The binder covers a mostly helical face of the flagellar protein FliS from Acidithrix. Nonpolar and aromatic side chains run along the middle of this surface, with a tryptophan-bearing loop near one end and charged residues around the edges.

The target sequence is: MYSKPNDYVKDAILTASPTQRLLMFLDRLEIDMKRAEMGFNDGNVQSRNDALIHAQEIVLHLRDSLRPDIWDGAIQLASVYGFIYSELVYANIRADRKRFDVANNLILQIITAWRGAAMQIQEEGASIGVA

The starting binder, a minibinder of 80 residues, is: MKFKKIAKILIKVLIKVLIILIKYWFEEGDEESKMKAKEAMNLGENLIEDIEEDDDDDEELEELVEELKEFMEEFKKKFQ

Co-folded model of the target and the binder:
Amino acid sequence: MYSKPNDYVKDAILTASPTQRLLMFLDRLEIDMKRAEMGFNDGNVQSRNDALIHAQEIVLHLRDSLRPDIWDGAIQLASVYGFIYSELVYANIRADRKRFDVANNLILQIITAWRGAAMQIQEEGASIGVA
Amino acid sequence: MKFKKIAKILIKVLIKVLIILIKYWFEEGDEESKMKAKEAMNLGENLIEDIEEDDDDDEELEELVEELKEFMEEFKKKFQ
């Protein structure tokens, strides 16, 4: 017996710590970028579009979750998220694989950095710097 | 120190990301891309000022800051 996928995801997000919520969104973003890449590779415009729209939503959420009161780089990272959002929009609208590849590279580096930071929190009990 | 460690991980990737963005937009070369590159360079300058006001020594961070400075200086020359 198991609940519907949507109900389970909602419950996990509502009860998760800020760090756990961050990791869940990063996992989803990574999946979206892989799906978008496959959409570019296969020429599947709808698959690409659906994945990129969802990725754009996650990027904006990541930006809006930053805590500039906790660390100095949060303002600059928020601006970088804005740049990435814009590049994802134009990569999709213009079917621009080069824009997509640049944005994907940036996103993966940011995901890796956040995952590293999350591991430090487990070992040291520090704040992750997000809401 | 725990907060600084986590912030350093993120600041280091932010420098790397800014270098990639500035390089990419410079290579595009159109007016919109030039404006975005200038915005990213402003972000880089502000970030460097914040880092250099910190007494904490971190060799990798210092190397990244130098790389960003050298890259932005080269880029500024090409906009003149």

The binder's first helix runs from the target's W71, A113 and I121, past V80, F83 and L106, to E87 and K98. Its second helix lies beside the target's Q76, S79 and F83.

All structures and binding outcomes here are predictions, with no affinity measurements behind them. Each step makes substitutions in the reference, the best binder so far, and is compared with it.

## Step 1: A7L, L21I and L47M

With A7L, L21I and L47M, predicted binding is sharply reduced. In the reference, the binder's A7 sits against the target's W71, its L21 against V80, F83 and L106, and its L47 against Q76. The variant cannot be placed reliably on the target. Extra bulk at position 7 or altered branching at 21 could spoil the fit, but the effects cannot be separated. The starting design remains the reference.

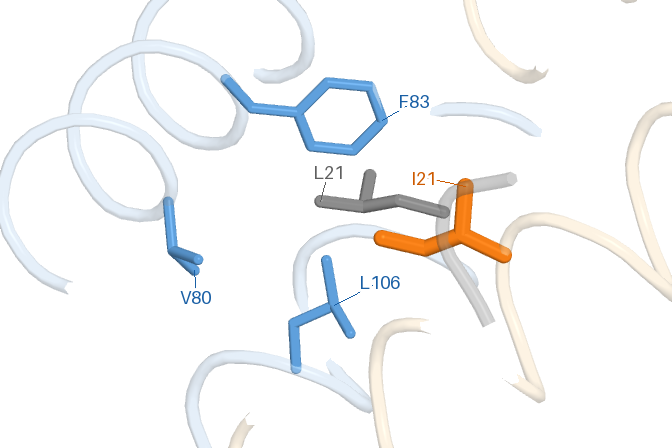
L21I beside the target's V80, F83 and L106, with the old side chain in gray, the new one in orange and target residues in blue. Throughout, dashed lines are the polar contacts of just the one model drawn; only those that persist from model to model count as bonds in the text.

## Step 2: I20L

I20L underperforms in silico by a wide margin. Both isomers touch the target's L106 from the first helix. Elsewhere, the binder's D54 comes close to the target's D72, pairing two negative charges. That repulsion may contribute, but the contacts do not really explain so large a drop. I20 stays.

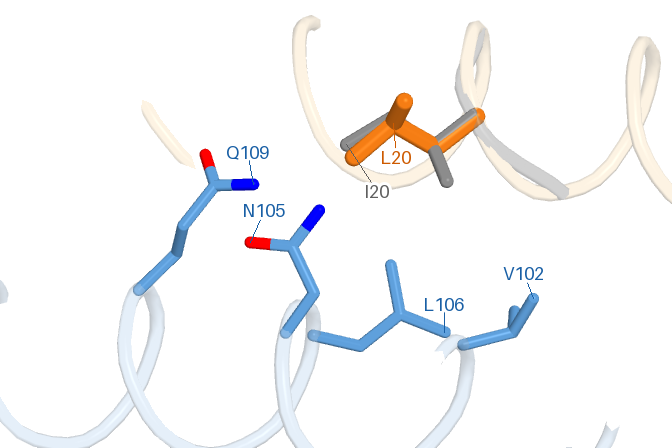
I20L with the target's V102, N105, L106 and Q109.

## Step 3: K2F, I6V and I20L

The combination of K2F, I6V and I20L is strongly disfavored by the calculation. In the binder's N-terminal loop, F2 keeps the lysine's contact with the target's E124 and adds I121. The shorter V6 holds on to the target's I121 but gives up A117 and Q120, while L20 still meets L106. Since I20L does badly alone, this says little about the other two substitutions. None is kept.

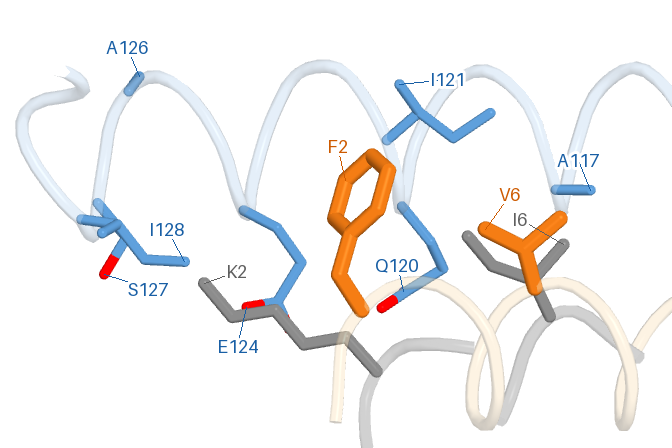
I6V and K2F near the target's A117, Q120, I121 and E124.

## Step 4: L21Q, A40V and L43M

A binder carrying L21Q, A40V and L43M is predicted to bind worse. Its polar Q21 retains the target's F83 but loses V80 and L106. On the second helix, V40 lacks the alanine's faint contact with F83, and M43 only grazes the target's S79, where leucine met Q76, S79 and F83.

The binder shifts, gaining some first-helix contacts and losing others, including that of its I11 with the target's W71. Thinner nonpolar cover around F83 is a plausible cause, and the reference stands.

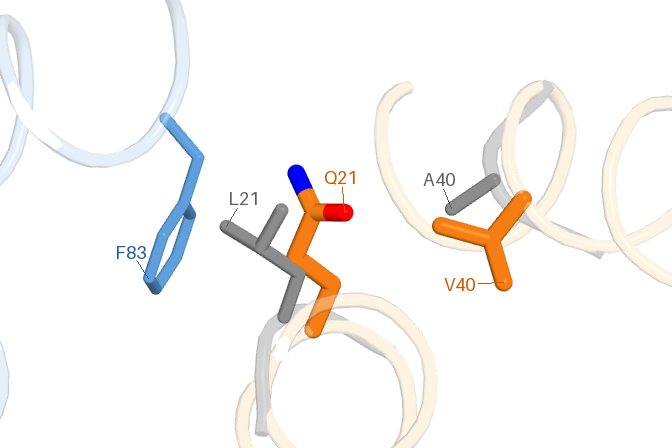
L21Q and A40V around the target's F83, with the old binder laid onto the new pose.

## Step 5: V17I, L21V and Y24H

Predicted binding falls steeply with V17I, L21V and Y24H. The binder's original V17 and L21 share the target's V80 and L106, while its Y24 hydrogen-bonds to E87 and rests against K98 and V102. No dependable pose emerges for the variant. Reshaping three successive turns of the helix may disturb too much of its contact face, and the set is discarded.

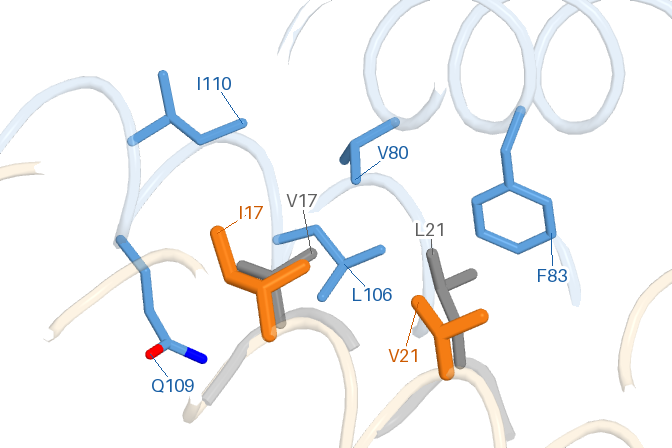
V17I and L21V with the target's V80, F83, L106, Q109 and I110.

## Step 6: Y24W

Y24W is disfavored by the calculation. Near the end of the first helix, tryptophan keeps contact with the target's V102, trades K98 for R99 and loses the hydrogen bond to E87. The larger ring, which has no hydroxyl, may suit this partly charged edge less well. Tyrosine stays.

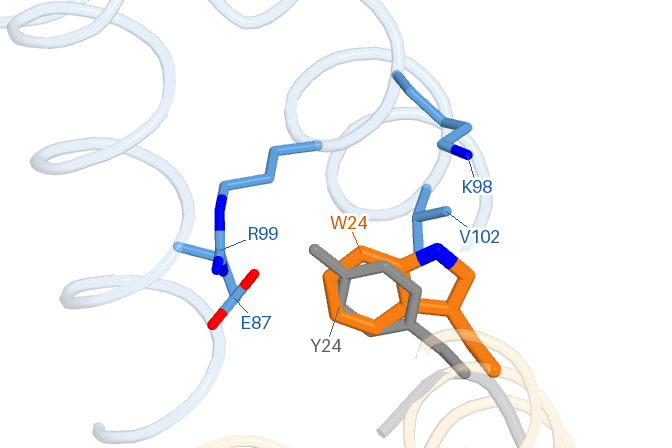
Y24W among the target's E87, K98, R99 and V102.

## Step 7: E32L

E32L leaves predicted binding essentially unchanged. Neither glutamate nor leucine at this second-helix position makes a lasting contact with the target, so the added nonpolar surface apparently has nothing to settle against. The reference keeps E32.

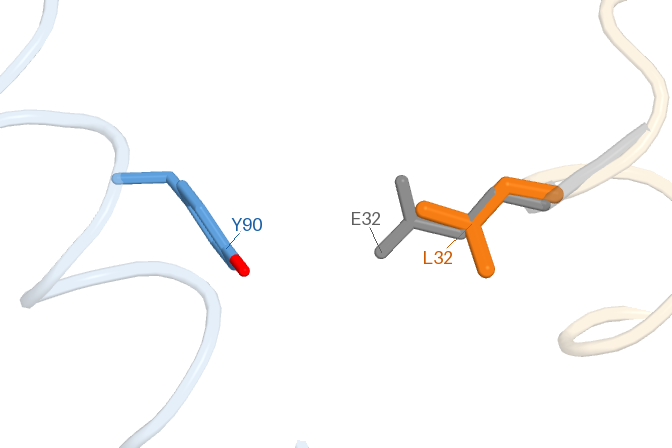
E32L and the target's Y90.

## Step 8: L10I, L18M and A40R

Together, L10I, L18M and A40R are predicted to bind much worse. The binder's L10 normally nestles among the target's W71, A113 and W114, while its L18 and A40 just brush V80 and F83, respectively. The variant's placement is too uncertain for its contacts to be read. Branching near the backbone at position 10, or a long charged side chain at 40, could each be a poor fit. All three are dropped.

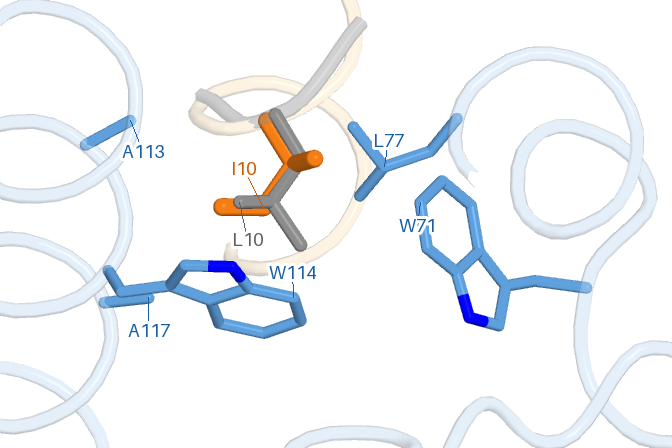
L10I with the target's W71, L77, A113, W114 and A117.

## Step 9: K2Y, F3H and I6S

With K2Y, F3H and I6S, predicted binding is improved. The binder's Y2 leaves the target's E124 for the loop residues I70 and W71, a natural setting for an aromatic ring. H3 touches the target's I121 and hydrogen-bonds to E124, whereas F3 had no steady partner. S6 loses the target's Q120 but keeps A117 and I121, adding a hydrogen bond to the backbone of A117. The binder's D50 also meets the target's D72.

The N-terminus appears better matched to both polar and nonpolar neighbors, though no single substitution can take the credit. This design becomes the reference.

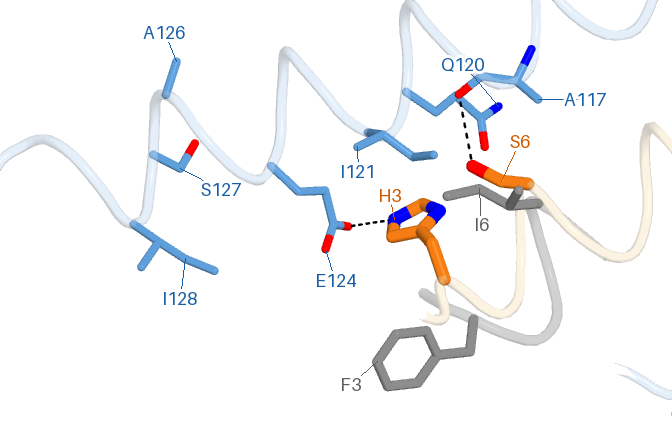
I6S and F3H beside the target's A117, Q120, I121 and E124.

## Step 10: A7I, I9V and E39F

The variant with A7I, I9V and E39F badly underperforms in silico. Its I7 reaches the target's I70 as well as W71, V9 moves from A113 to A117 and I121, and F39 loses the glutamate's slight contact with F83.

Contacts from the previous step also disappear: the binder's Y2 leaves W71, its H3 leaves I121, and its S6 no longer hydrogen-bonds to A117. The changes in the first helix may be displacing the N-terminus. The step 9 design remains the reference.

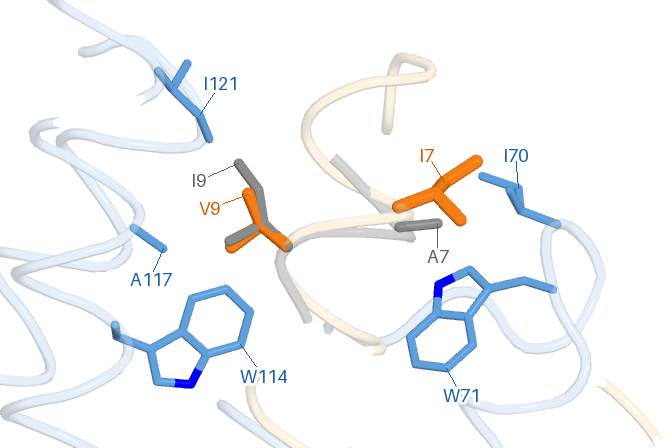
I9V and A7I with the target's I70, W71, W114, A117 and I121, the old binder laid onto the new pose.

## Step 11: Y2F

Y2F outperforms the reference in silico. The binder's ring stays against the target's I70 and W71 and now also reaches W114. Only a hydroxyl has been removed, which suggests that a wholly nonpolar ring settles more easily into this aromatic corner. F2 is carried forward.

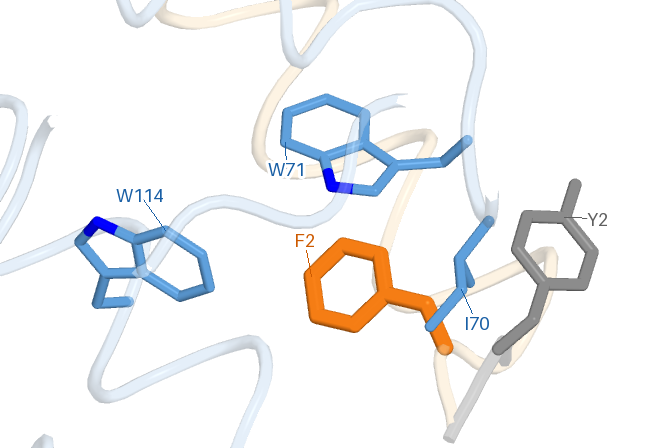
Y2F against the target's I70, W71 and W114.

## Step 12: M1K, A7Q and S33D

The calculation favors M1K, A7Q and S33D. The binder's K1 skims the target's I70 as methionine did, and Q7 preserves the contact with W71. On the second helix, D33 forms a salt bridge with the target's R99 where serine had no steady partner, although it also lies near the like-charged E87.

The binder's W25 now touches and hydrogen-bonds to the target's E87, while its Y24 loses that bond. Its A40 settles against F83, but L14 loses the target's G73 and V17 loses V80. The salt bridge is an appealing explanation, though it is not tested alone. All three substitutions enter the reference.

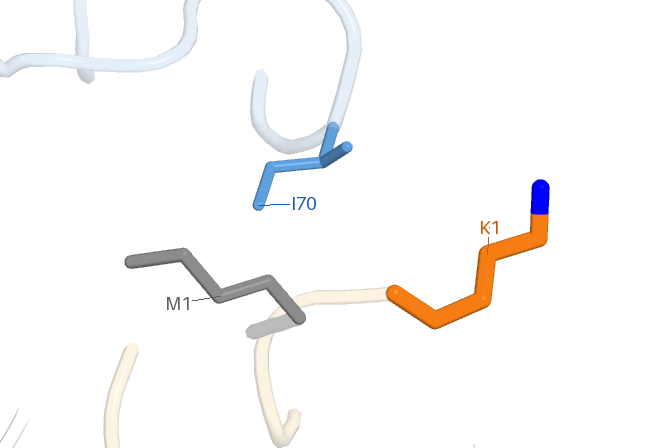
M1K next to the target's I70.

## Step 13: M72F

Predicted binding is about the same with M72F. This position is on the binder's third helix, and neither side chain engages the target, which probably explains the indifference. Methionine is retained.

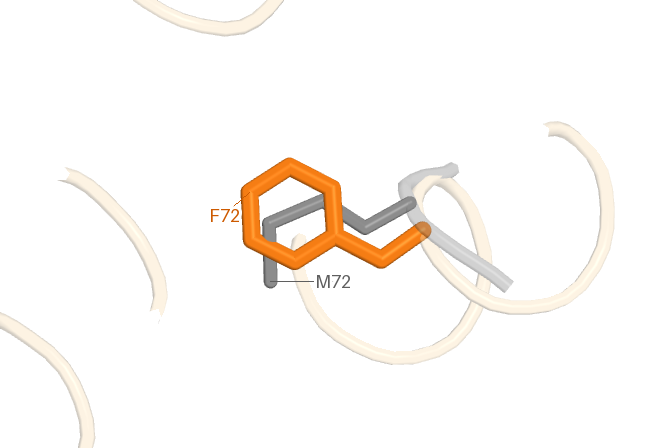
M72F, with no target residue close enough to be drawn.

## Step 14: S6V, V65Q and M72F

S6V, V65Q and M72F together reduce predicted binding. The binder's V6 still touches the target's A117 and I121, but has no hydroxyl to bond to the A117 backbone. Positions 65 and 72 remain away from the interface. The binder's I9 and V13 gain the target's A117 and I110, respectively, while its L10 loses A113 and its D50 loses a hydrogen bond to Q76.

M72F is neutral alone, so the missing serine bond is a likely cause, although V65Q could affect the binder's own fold. The reference does not change.

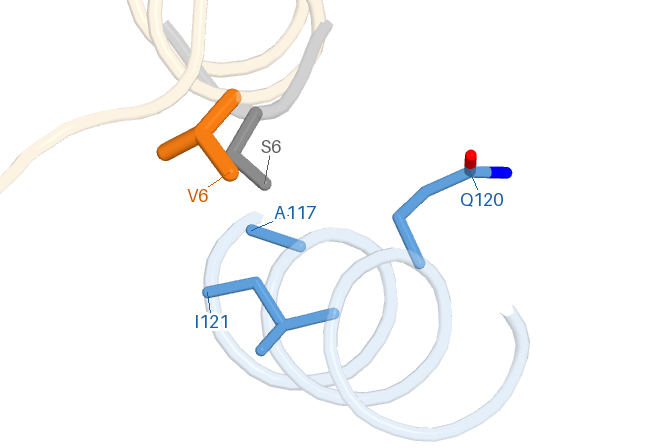
S6V beside the target's A117, Q120 and I121.

## Step 15: F2L, I20V and E39K

The design with F2L, I20V and E39K is predicted to bind worse. Its L2 abandons the target's I70 and W71 for I121 and E124. V20 still meets the target's L106, and K39 is as marginal against F83 as glutamate was. The binder's D50 is no longer close to the like-charged target D72, but any relief is evidently outweighed. Losing the ring beside W71 may matter, as may shortening position 20. The substitutions are not adopted.

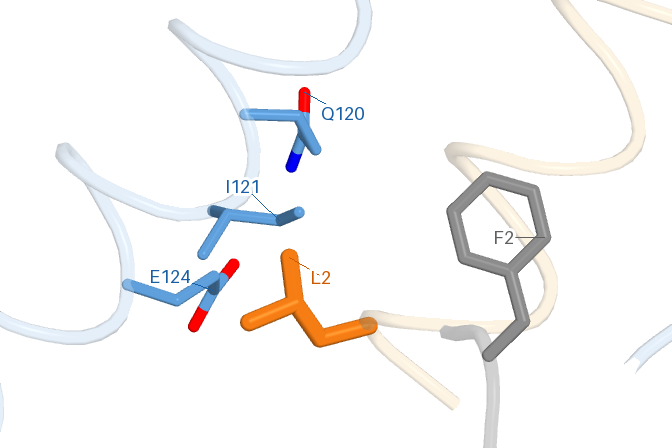
F2L near the target's Q120, I121 and E124, with the old binder laid onto the new pose.

## Step 16: Y24E

Y24E underperforms in silico. In the current reference, the binder's Y24 lies against the target's R99 and V102, and glutamate keeps only V102, forming no salt bridge with the nearby positive charges. Tyrosine has already lost its bond to E87 here, so the shape and coverage of its ring probably matter in their own right. Y24 stays.

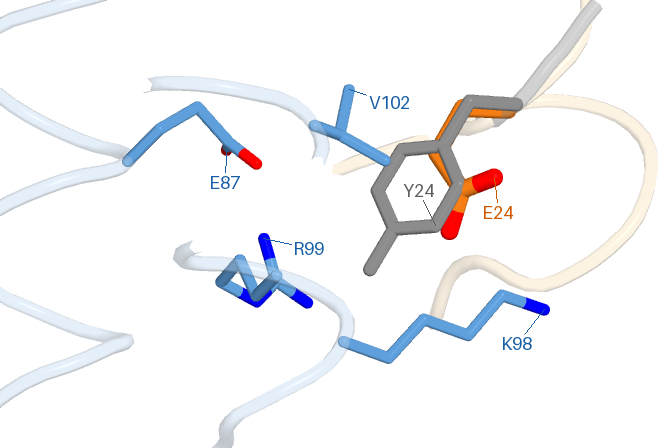
Y24E with the target's E87, K98, R99 and V102.

## Step 17: K1F

K1F makes no appreciable difference to predicted binding. Like lysine, phenylalanine at the binder's tip only brushes the target's I70. The salt bridge between the binder's K5 and the target's E124 disappears without evident cost, and the reference keeps K1.

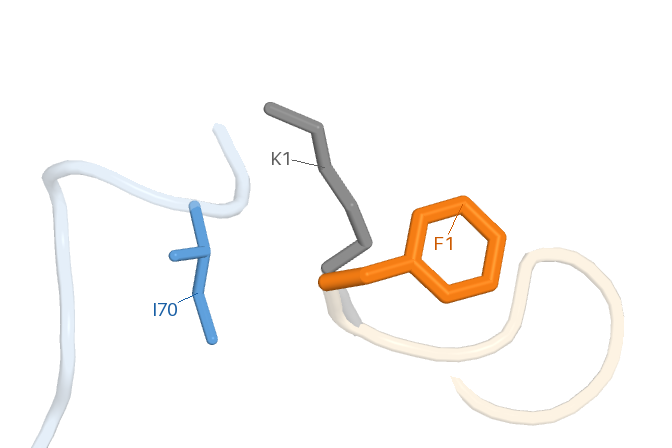
K1F next to the target's I70.

## What the target wants

The best design is the one from step 12, which carries M1K, K2F, F3H, I6S, A7Q and S33D relative to the start. It is predicted to bind far better than the starting binder, and its interface is modelled with confidence.

Its sequence is: KFHKKSQKILIKVLIKVLIILIKYWFEEGDEEDKMKAKEAMNLGENLIEDIEEDDDDDEELEELVEELKEFMEEFKKKFQ

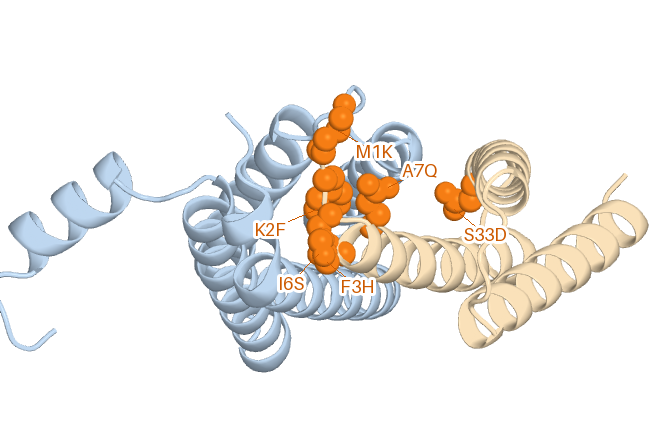
The whole final complex, with the target in pale blue, the binder in pale orange and side chains that differ from the start as orange spheres.

The predictions favor a continuous nonpolar stripe along the binder's first helix. L10 fits among the target's W71, A113 and W114, L14 covers L77 and V80, and V17, I20 and L21 gather around L106. The binder's L21, W25 and A40 cover the target's F83, with L43 and L47 alongside at Q76.

At the N-terminus, the calculation prefers phenylalanine at position 2, against the target's I70 and W71. It also favors histidine at 3 and a small serine at 6, introduced together, which hydrogen-bond to the target's E124 and A117 backbone. At the opposite end, it prefers tyrosine at 24 to tryptophan or glutamate. There the binder's E28, D33 and K36 supply opposite charges for the target's K98, R99 and E87.

The predictions argue against reshaping the central stripe: even I20L is costly, and every combination that replaces L10 or L21 is disfavored. They also caution against giving up the ring at position 2 or the hydroxyl at 6. Adding nonpolar bulk where it finds no firm partner, as at binder positions 1, 32 and 72, brings no predicted gain.